Researcher: Which surface does the binder cover on our target, large ribosomal subunit protein uL13 from the Parcubacteria group?
Target sequence: MQRSLVVETHTFDASREPLGRLATKVAVLLMGKHRPSFQRHQKQPVRVVVTRSDAVMLTGRKEQQKMYRRHSGYVGHLKEFTADWMREHDSRVMIREAVSGMLPKNRLRKQLMKQLEIHKGDAK
Starting antibody Fv: VH: QVQLVQSGAEVKKPGASVKVSCKASGYTFLLSDMHWVRQAPGQGLEWMGEIDALREITNYNEKFNTRVTMTRDTSTSTVYMELSSLRSEDTAVYYCVLVPTETTTGAEDYWGQGTTVTVSS VL: DIQLTQSPSFLSASVGDRVTITCSASTSLKYLEWYQQKPGKAPKLLIYTTDRLASGVPSRFSGSGSGTEFTLTISSLQPEDFATYYCHQPFSRTKTFGQGTKLEIK

Co-folded model of the target and the binder:
Amino acid sequence: MQRSLVVETHTFDASREPLGRLATKVAVLLMGKHRPSFQRHQKQPVRVVVTRSDAVMLTGRKEQQKMYRRHSGYVGHLKEFTADWMREHDSRVMIREAVSGMLPKNRLRKQLMKQLEIHKGDAK
Amino acid sequence: QVQLVQSGAEVKKPGASVKVSCKASGYTFLLSDMHWVRQAPGQGLEWMGEIDALREITNYNEKFNTRVTMTRDTSTSTVYMELSSLRSEDTAVYYCVLVPTETTTGAEDYWGQGTTVTVSS
Amino acid sequence: DIQLTQSPSFLSASVGDRVTITCSASTSLKYLEWYQQKPGKAPKLLIYTTDRLASGVPSRFSGSGSGTEFTLTISSLQPEDFATYYCHQPFSRTKTFGQGTKLEIK
């Protein structure tokens, strides 16, 4: 008889804390650093859900002044967006990029990011 | 169940220091945002500062920035607030407050029972 | 620092009354919170993000507002609602509370 792995689920409301602080905690959970069984090269059974990304809190000057950039599909054409615009129109990207930037740059990063679920409103 | 238990009442003389402890249980301590709020007798609430238990990063109310120090001990799940150069106007009840990063079971704040600090000559 | 000014500072009301408390901020805020404190006890979160009820808070409580003006409303006052109420802003670097509104039975 084997015990099945229980997926550890954590849910956050993005309006409850500043983006940088939220992102750090989400990254720690995705990596499993809070678990006694943590090993750097091993994916843990952790799922993180972030809700209300459209209400994300930006309190630092760098967070508020950050410009988000996207290519227009043409070489040499770059579109820039303010943090305020991104929060209103593409807030999930703000959180996803912040969390991704806090994860180790290794082959597990993409796999860990798949364990992160982000919703503009309440989770369904 | 989340519980915050603070150290007992203190009586201090002006110029002394006080260090109040707050032990957390029932929550993942490293994910805790801990705040300190005080209330002088018959007065309102005053935010003193906060500490991120994971990185021990602090943010103090500028009013106390030169006199307050917040630390934590991860092995005991305890945060500390030390206030130096005490004055009579520092007489108050001091609360630790855990603001959960998670809303898995709903949005709440958790408050310690309060620690009375009396500063008298 | 952001100053929060509550109005009124003191309010006398009867069970069943509709009560409204106002909080004015010195600058525009994205979010405001409301706390309830009974004598001898720690405060309790009532409203977060301006208009959302905290866990276990009765539906007779509601919050609204934007910019610099916010309100807490109790639609039908109950005996357990006599307390002091504080608005709170978690938005800026230095968090601040309003001076409080004491709600007493009459």

Modeller: The heavy chain (HC) covers the strand from His10 to Asp13 and a helix bearing Arg21 and Lys25. The light chain (LC) faces loops around Arg52 and Ala55, and both chains reach Arg16. Numbering is sequential along each chain, and residues without HC or LC are the target's. All structures and outcomes here are computed, not measured.

Researcher: Take HC T101F with LC T49F. The CDR-H3 threonine rests against Phe12, Glu17 and Lys25; the CDR-L2 one hydrogen-bonds to Ser15 and Arg52.

Modeller: The pair is predicted to be very harmful, leaving no reliable placement on the target. Either ring may be too bulky for a site that holds a small hydroxyl side chain.

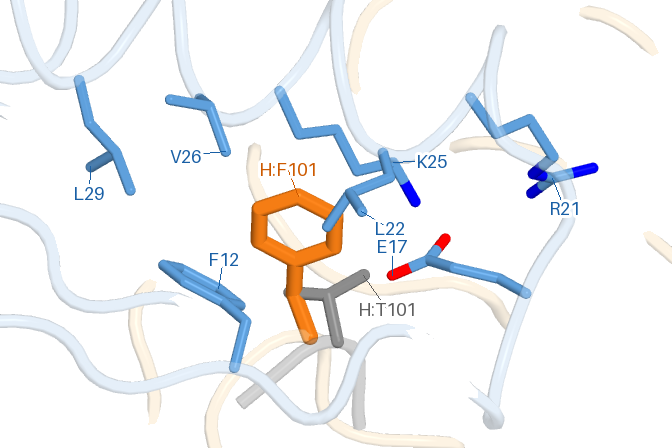
HC T101F near Phe12, Glu17 and Lys25, with the old side chain gray, the new one orange and target residues blue. Throughout, dashed lines are the polar contacts of just the one model drawn; the text goes by what most predictions agree on, which may be fewer bonds.

Researcher: What about HC E102S and T103E in CDR-H3? HC Glu102 hydrogen-bonds to His10 and lies against Phe12, while HC Thr103 pairs backbones with Thr11 and touches Asp13.

Modeller: Computed binding goes down sharply, and the pose becomes uncertain. Serine may not reach His10, and the new glutamate could repel Asp13.

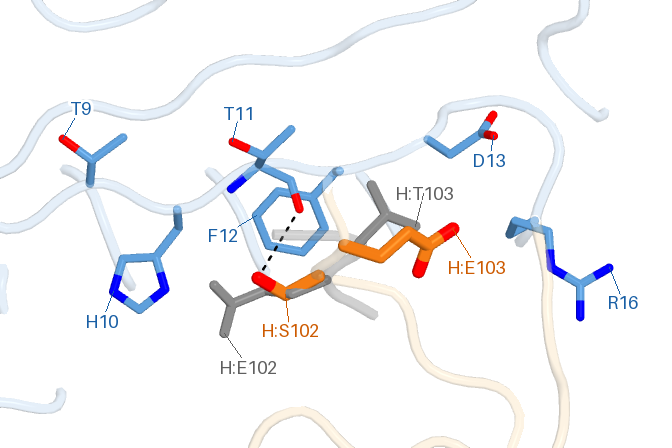
HC E102S and T103E beside His10, Thr11, Phe12 and Asp13.

Researcher: And HC S32T with LC Y48F? The CDR-H1 serine has no lasting contact; the framework tyrosine leans on Arg16.

Modeller: They are predicted to be harmless, but the starting design stays the running best. HC Thr32 makes no steady contact either, and LC Phe48 still meets Arg16, suggesting the hydroxyl is dispensable.

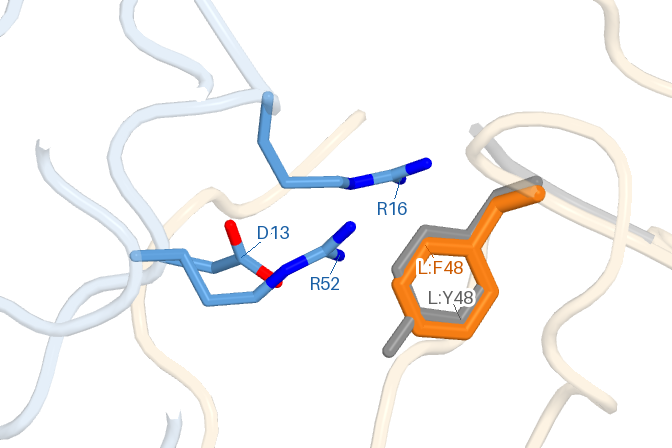
LC Y48F near Asp13, Arg16 and Arg52.

Researcher: How do LC K30W and R52D fare? LC Lys30, in CDR-L1, touches the like-charged Arg87. LC Arg52, in CDR-L2, touches the target's Arg52 and forms a salt bridge with Asp122.

Modeller: They are computed to be strongly unfavorable, with no dependable pose. Aspartate would forfeit the Asp122 bridge, and tryptophan may crowd its site.

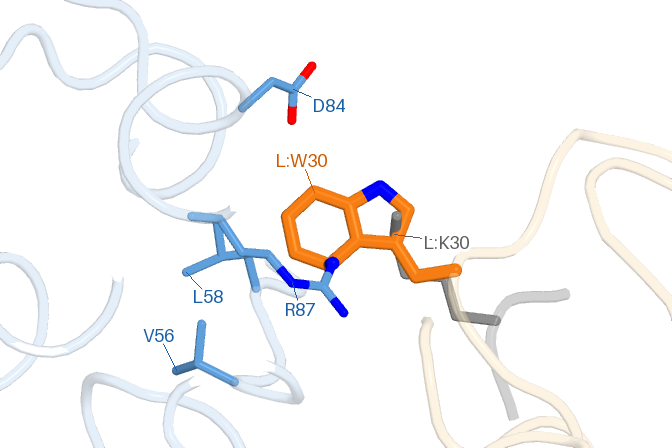
LC K30W near Leu58, Asp84 and Arg87.

Researcher: Suppose HC E102S comes with LC K30E, changing the glutamate at His10 and the lysine beside Arg87.

Modeller: The modelled interface deteriorates severely, and the binder's position is unresolved. Glutamate might complement Arg87, but Asp84 is also nearby. Both designs with HC Ser102 fare badly, though neither isolates it.

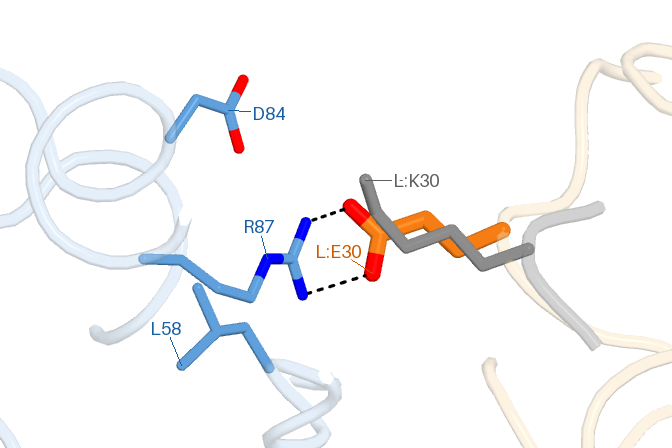
LC K30E near Asp84 and Arg87.

Researcher: What of HC D33E and T101Q? The CDR-H1 aspartate bridges Arg21 and Lys25, close to Glu17, and the threonine nestles by Phe12, Glu17 and Lys25.

Modeller: Predicted binding falls steeply, with no trustworthy pose. The charges are unchanged, so two longer side chains may overfill this shared site.

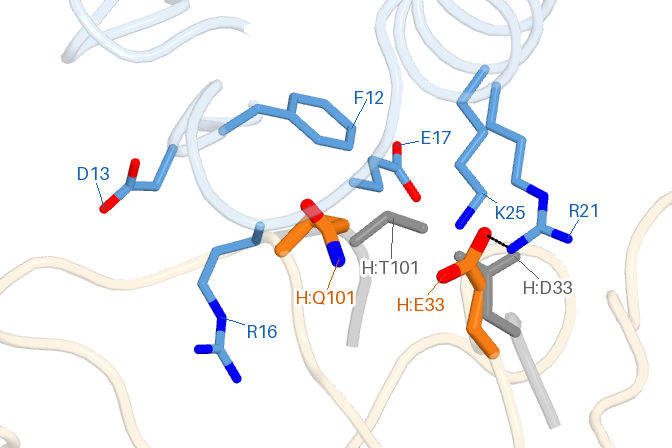
HC D33E and T101Q among Phe12, Glu17, Arg21 and Lys25.

Researcher: Consider LC F91R and S92M in CDR-L3. The phenylalanine only grazes Thr59, and the serine has no regular partner.

Modeller: The modelled interface improves, making this the running best. LC Arg91 hydrogen-bonds to the backbone of Ser15 and Ala55 and lies against Met57, while LC Met92 brushes Gly60. Elsewhere, HC Thr101 gains a backbone bond with Asp13, and LC Thr49 loses its bond to Ser15. Arginine's reach toward backbone carbonyls may help, but the substitutions share the credit.

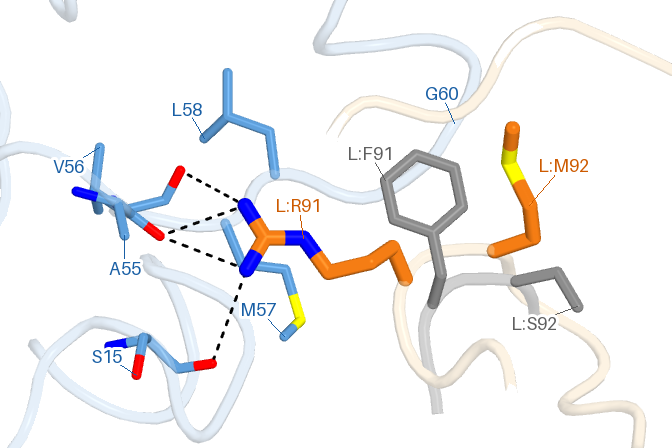
LC F91R and S92M near Ser15, Ala55, Met57 and Gly60.

Researcher: On that design, what do HC E102M and LC E33L do? The first glutamate bonds to His10; the second, in CDR-L1, forms a salt bridge with Arg16.

Modeller: They are predicted to be very harmful. Methionine still covers His10 and Phe12 but lacks the hydrogen bond, leucine loses Arg16, and LC Arg91 releases Ala55. Greasy side chains apparently cannot replace these polar links.

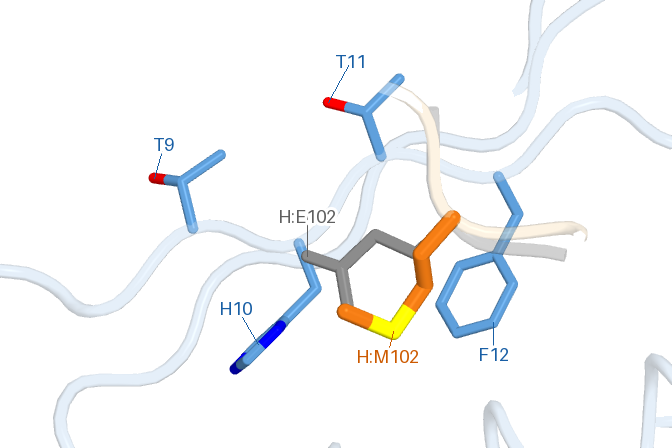
HC E102M beside His10 and Phe12.

Researcher: And LC R52K with R91N? These arginines hold Asp122 and the backbone of Ser15 and Ala55, respectively.

Modeller: Computed binding goes down. Lysine stays beside the target's Arg52 without bridging Asp122, and asparagine merely skims Thr59. The bridge from LC Glu33 to Arg16 also disappears. Both replacements probably lack the reach.

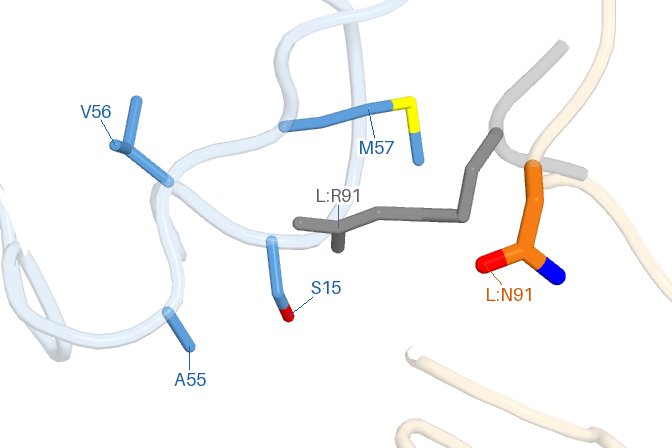
LC R91N near Ser15, Ala55 and Met57.

Researcher: How about HC D52L and LC R91L? The CDR-H2 aspartate touches Arg21; the arginine has its backbone partners and Met57.

Modeller: Predicted binding is essentially unchanged, so the running best stands. The leucines keep the Arg21 and Met57 contacts, and HC Leu54 picks up Val28. The arginine's hydrogen bonds therefore look replaceable, perhaps by nonpolar contact.

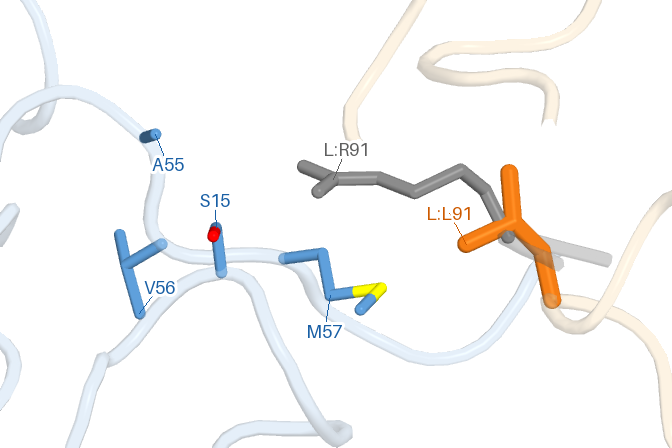
LC R91L near Ser15, Ala55 and Met57.

Researcher: What follows from HC D33P and E102A, replacing the acids that hold Arg21, Lys25 and His10?

Modeller: The modelled interface deteriorates. Proline makes only glancing contact with Glu17 and Lys25, alanine sits by Asp13, and HC Thr103 loses its pairing with Thr11. HC Asp52 now bridges Lys25, evidently not enough to offset the lost links.

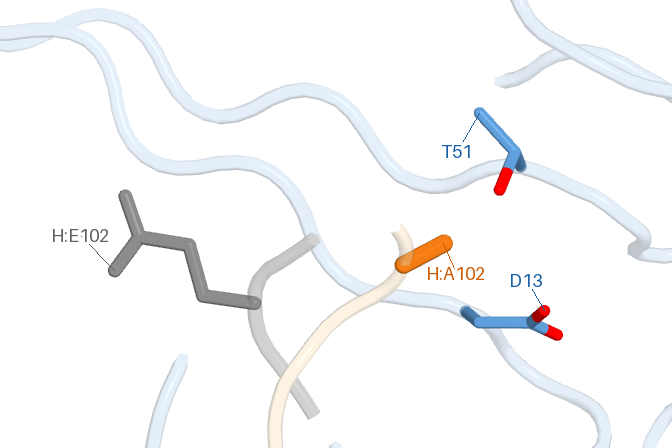
HC E102A near Asp13 and Thr51, with the old binder laid onto the new pose.

Researcher: Take HC D33Y with LC Y31P. The aspartate bridges Arg21 and Lys25, and the CDR-L1 tyrosine rests on Ala55.

Modeller: This design is computed to be unfavorable. HC Tyr33 touches Arg21 without salt bridges, LC Pro31 meets Met57 instead of Ala55, and LC Arg91 loses its Ala55 bond. Leaving the basic pair without this acid is a plausible cost.

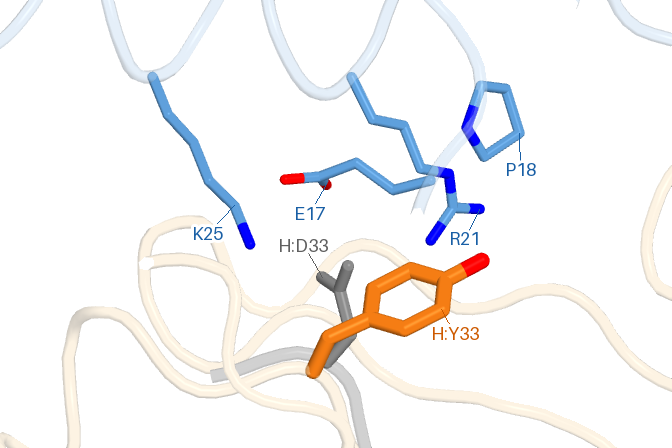
HC D33Y near Glu17, Arg21 and Lys25.

Researcher: What about HC T101Q with LC R91F? The threonine touches Phe12 and bonds to Glu17 and the Asp13 backbone; the arginine bonds to Ser15 and Ala55.

Modeller: They are predicted to be harmful. Glutamine contacts Phe12, Glu17 and Lys25 without either hydrogen bond. Phenylalanine keeps Met57 and pairs backbones with Gly60. Since an earlier design tolerates leucine at LC 91, I suspect the glutamine, without proof.

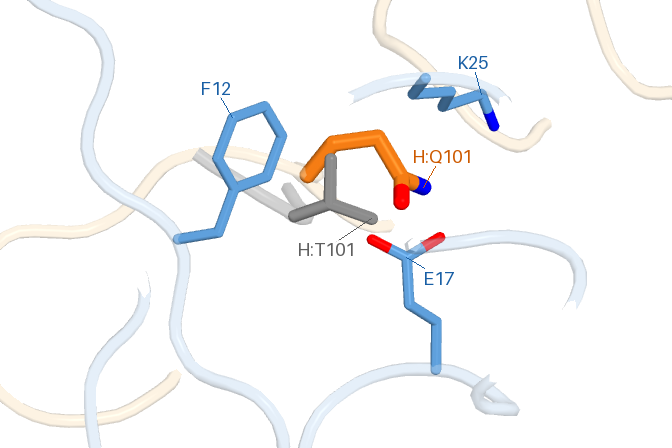
HC T101Q near Phe12, Glu17 and Lys25.

Researcher: And HC L31F with M34I, in CDR-H1? The leucine lies against Lys25 and Leu29, with a backbone hydrogen bond to Lys25. The methionine has no steady contact.

Modeller: Computed binding goes up, giving a new running best. HC Phe31 keeps those contacts and adds Phe12, and CDR-L3 engages Gly60 more closely. The larger ring probably fills this nonpolar patch better, though HC Ile34, still without target contact, could contribute indirectly.

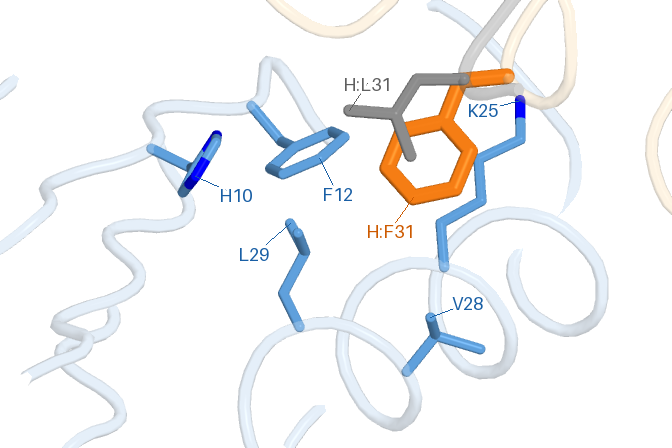
HC L31F among Phe12, Lys25, Val28 and Leu29.

Researcher: How do HC R55L and T103N fare? The CDR-H2 arginine is near the like-charged Arg21, and the threonine pairs backbones with Thr11.

Modeller: The modelled interface deteriorates greatly. Leucine hardly reaches Thr24, while asparagine keeps the pairing and adds a bond to the Thr11 backbone. LC Arg91 loses its Gly60 bond, but the contacts do not explain so large a drop.

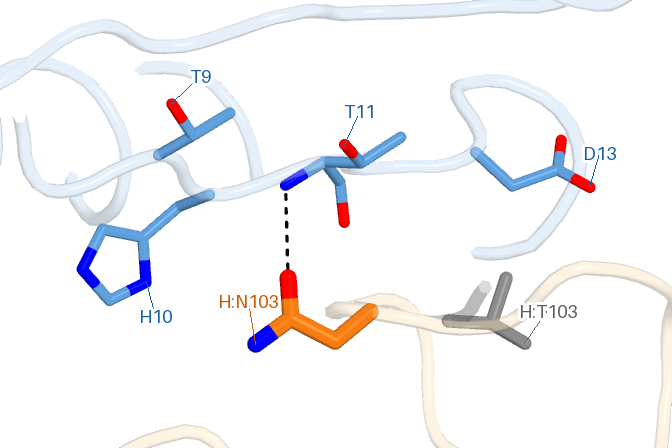
HC T103N beside His10, Thr11 and Asp13.

Researcher: Consider LC P90I and T94N in CDR-L3. The proline brushes Met57, and the threonine has no lasting partner.

Modeller: They are computed to be neutral and are not carried forward. Isoleucine settles against Met57, asparagine finds no partner, and LC Met92 leaves Gly60. The gain and loss may cancel.

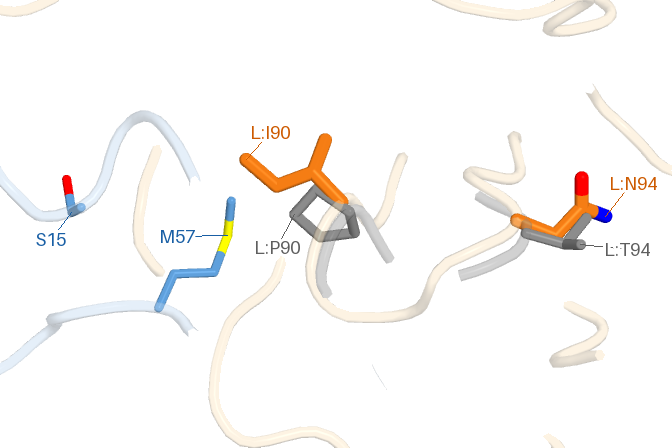
LC P90I and T94N, with Ser15 and Met57.

Researcher: What if LC P90I accompanies HC P100A? These prolines lightly touch Met57 and, from CDR-H3, Arg16, respectively.

Modeller: The pair is predicted to be helpful and becomes the running best. LC Ile90 now contacts both Arg16 and Met57. HC Ala100 has no steady contact, but HC Val99 meets Arg16, HC Thr101 bonds to Lys25, and HC Thr104 rests on Thr11. Removing proline may let CDR-H3 settle, although neither substitution appears alone.

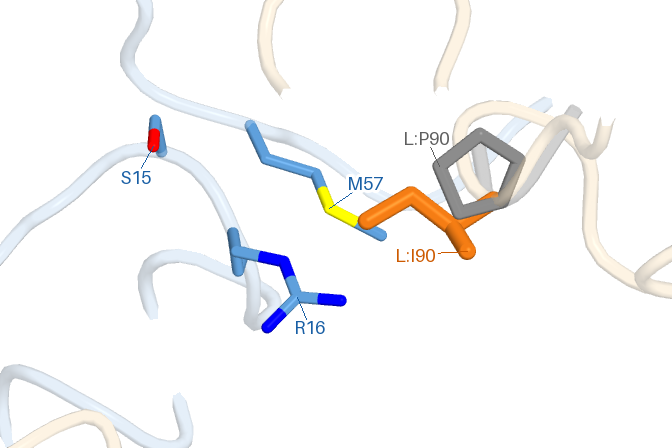
LC P90I near Ser15, Arg16 and Met57.

Researcher: Which design is best overall?

Modeller: That one, carrying HC L31F, M34I and P100A with LC P90I, F91R and S92M. Its interface is confidently modelled, and its predicted binding is far better than the starting design's.
Final sequence: VH: QVQLVQSGAEVKKPGASVKVSCKASGYTFLFSDIHWVRQAPGQGLEWMGEIDALREITNYNEKFNTRVTMTRDTSTSTVYMELSSLRSEDTAVYYCVLVATETTTGAEDYWGQGTTVTVSS VL: DIQLTQSPSFLSASVGDRVTITCSASTSLKYLEWYQQKPGKAPKLLIYTTDRLASGVPSRFSGSGSGTEFTLTISSLQPEDFATYYCHQIRMRTKTFGQGTKLEIK

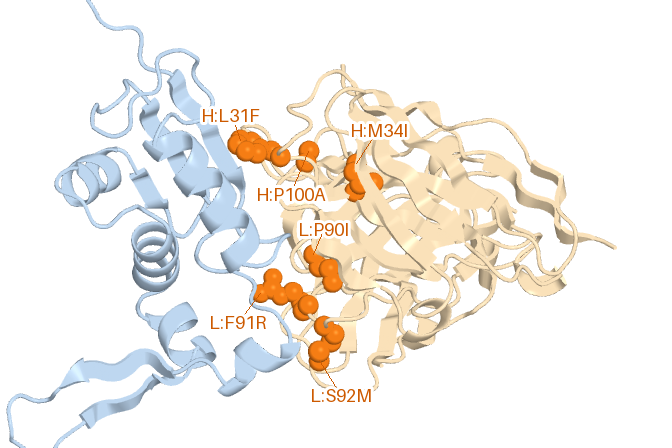
The final complex, target pale blue and binder pale orange, with side chains that differ from the start as orange spheres.

Researcher: So what does this target want from a binder?

Modeller: The predictions favor acids facing its basic residues: HC Asp33 at Arg21 and Lys25, HC Glu50 at Arg21, and HC Asp109 and LC Glu33 at Arg16. Along the strand, they favor a small polar HC Thr101, HC Glu102 bonding to His10, and HC Thr103 pairing with Thr11.

The nonpolar patches appear to suit an aromatic ring at HC 31, against Phe12 and Leu29, and isoleucine at LC 90, against Met57, alongside alanine at HC 100. LC 91 takes arginine, or possibly leucine, and arginine at LC 52 reaches Asp122.

The predictions argue against enlarging HC 101, replacing the acids at HC 33, HC 102 or LC 33, and disturbing LC Arg52 or the HC Arg55 and Thr103 pair. Because the substitutions come in pairs, each single-position preference remains an inference.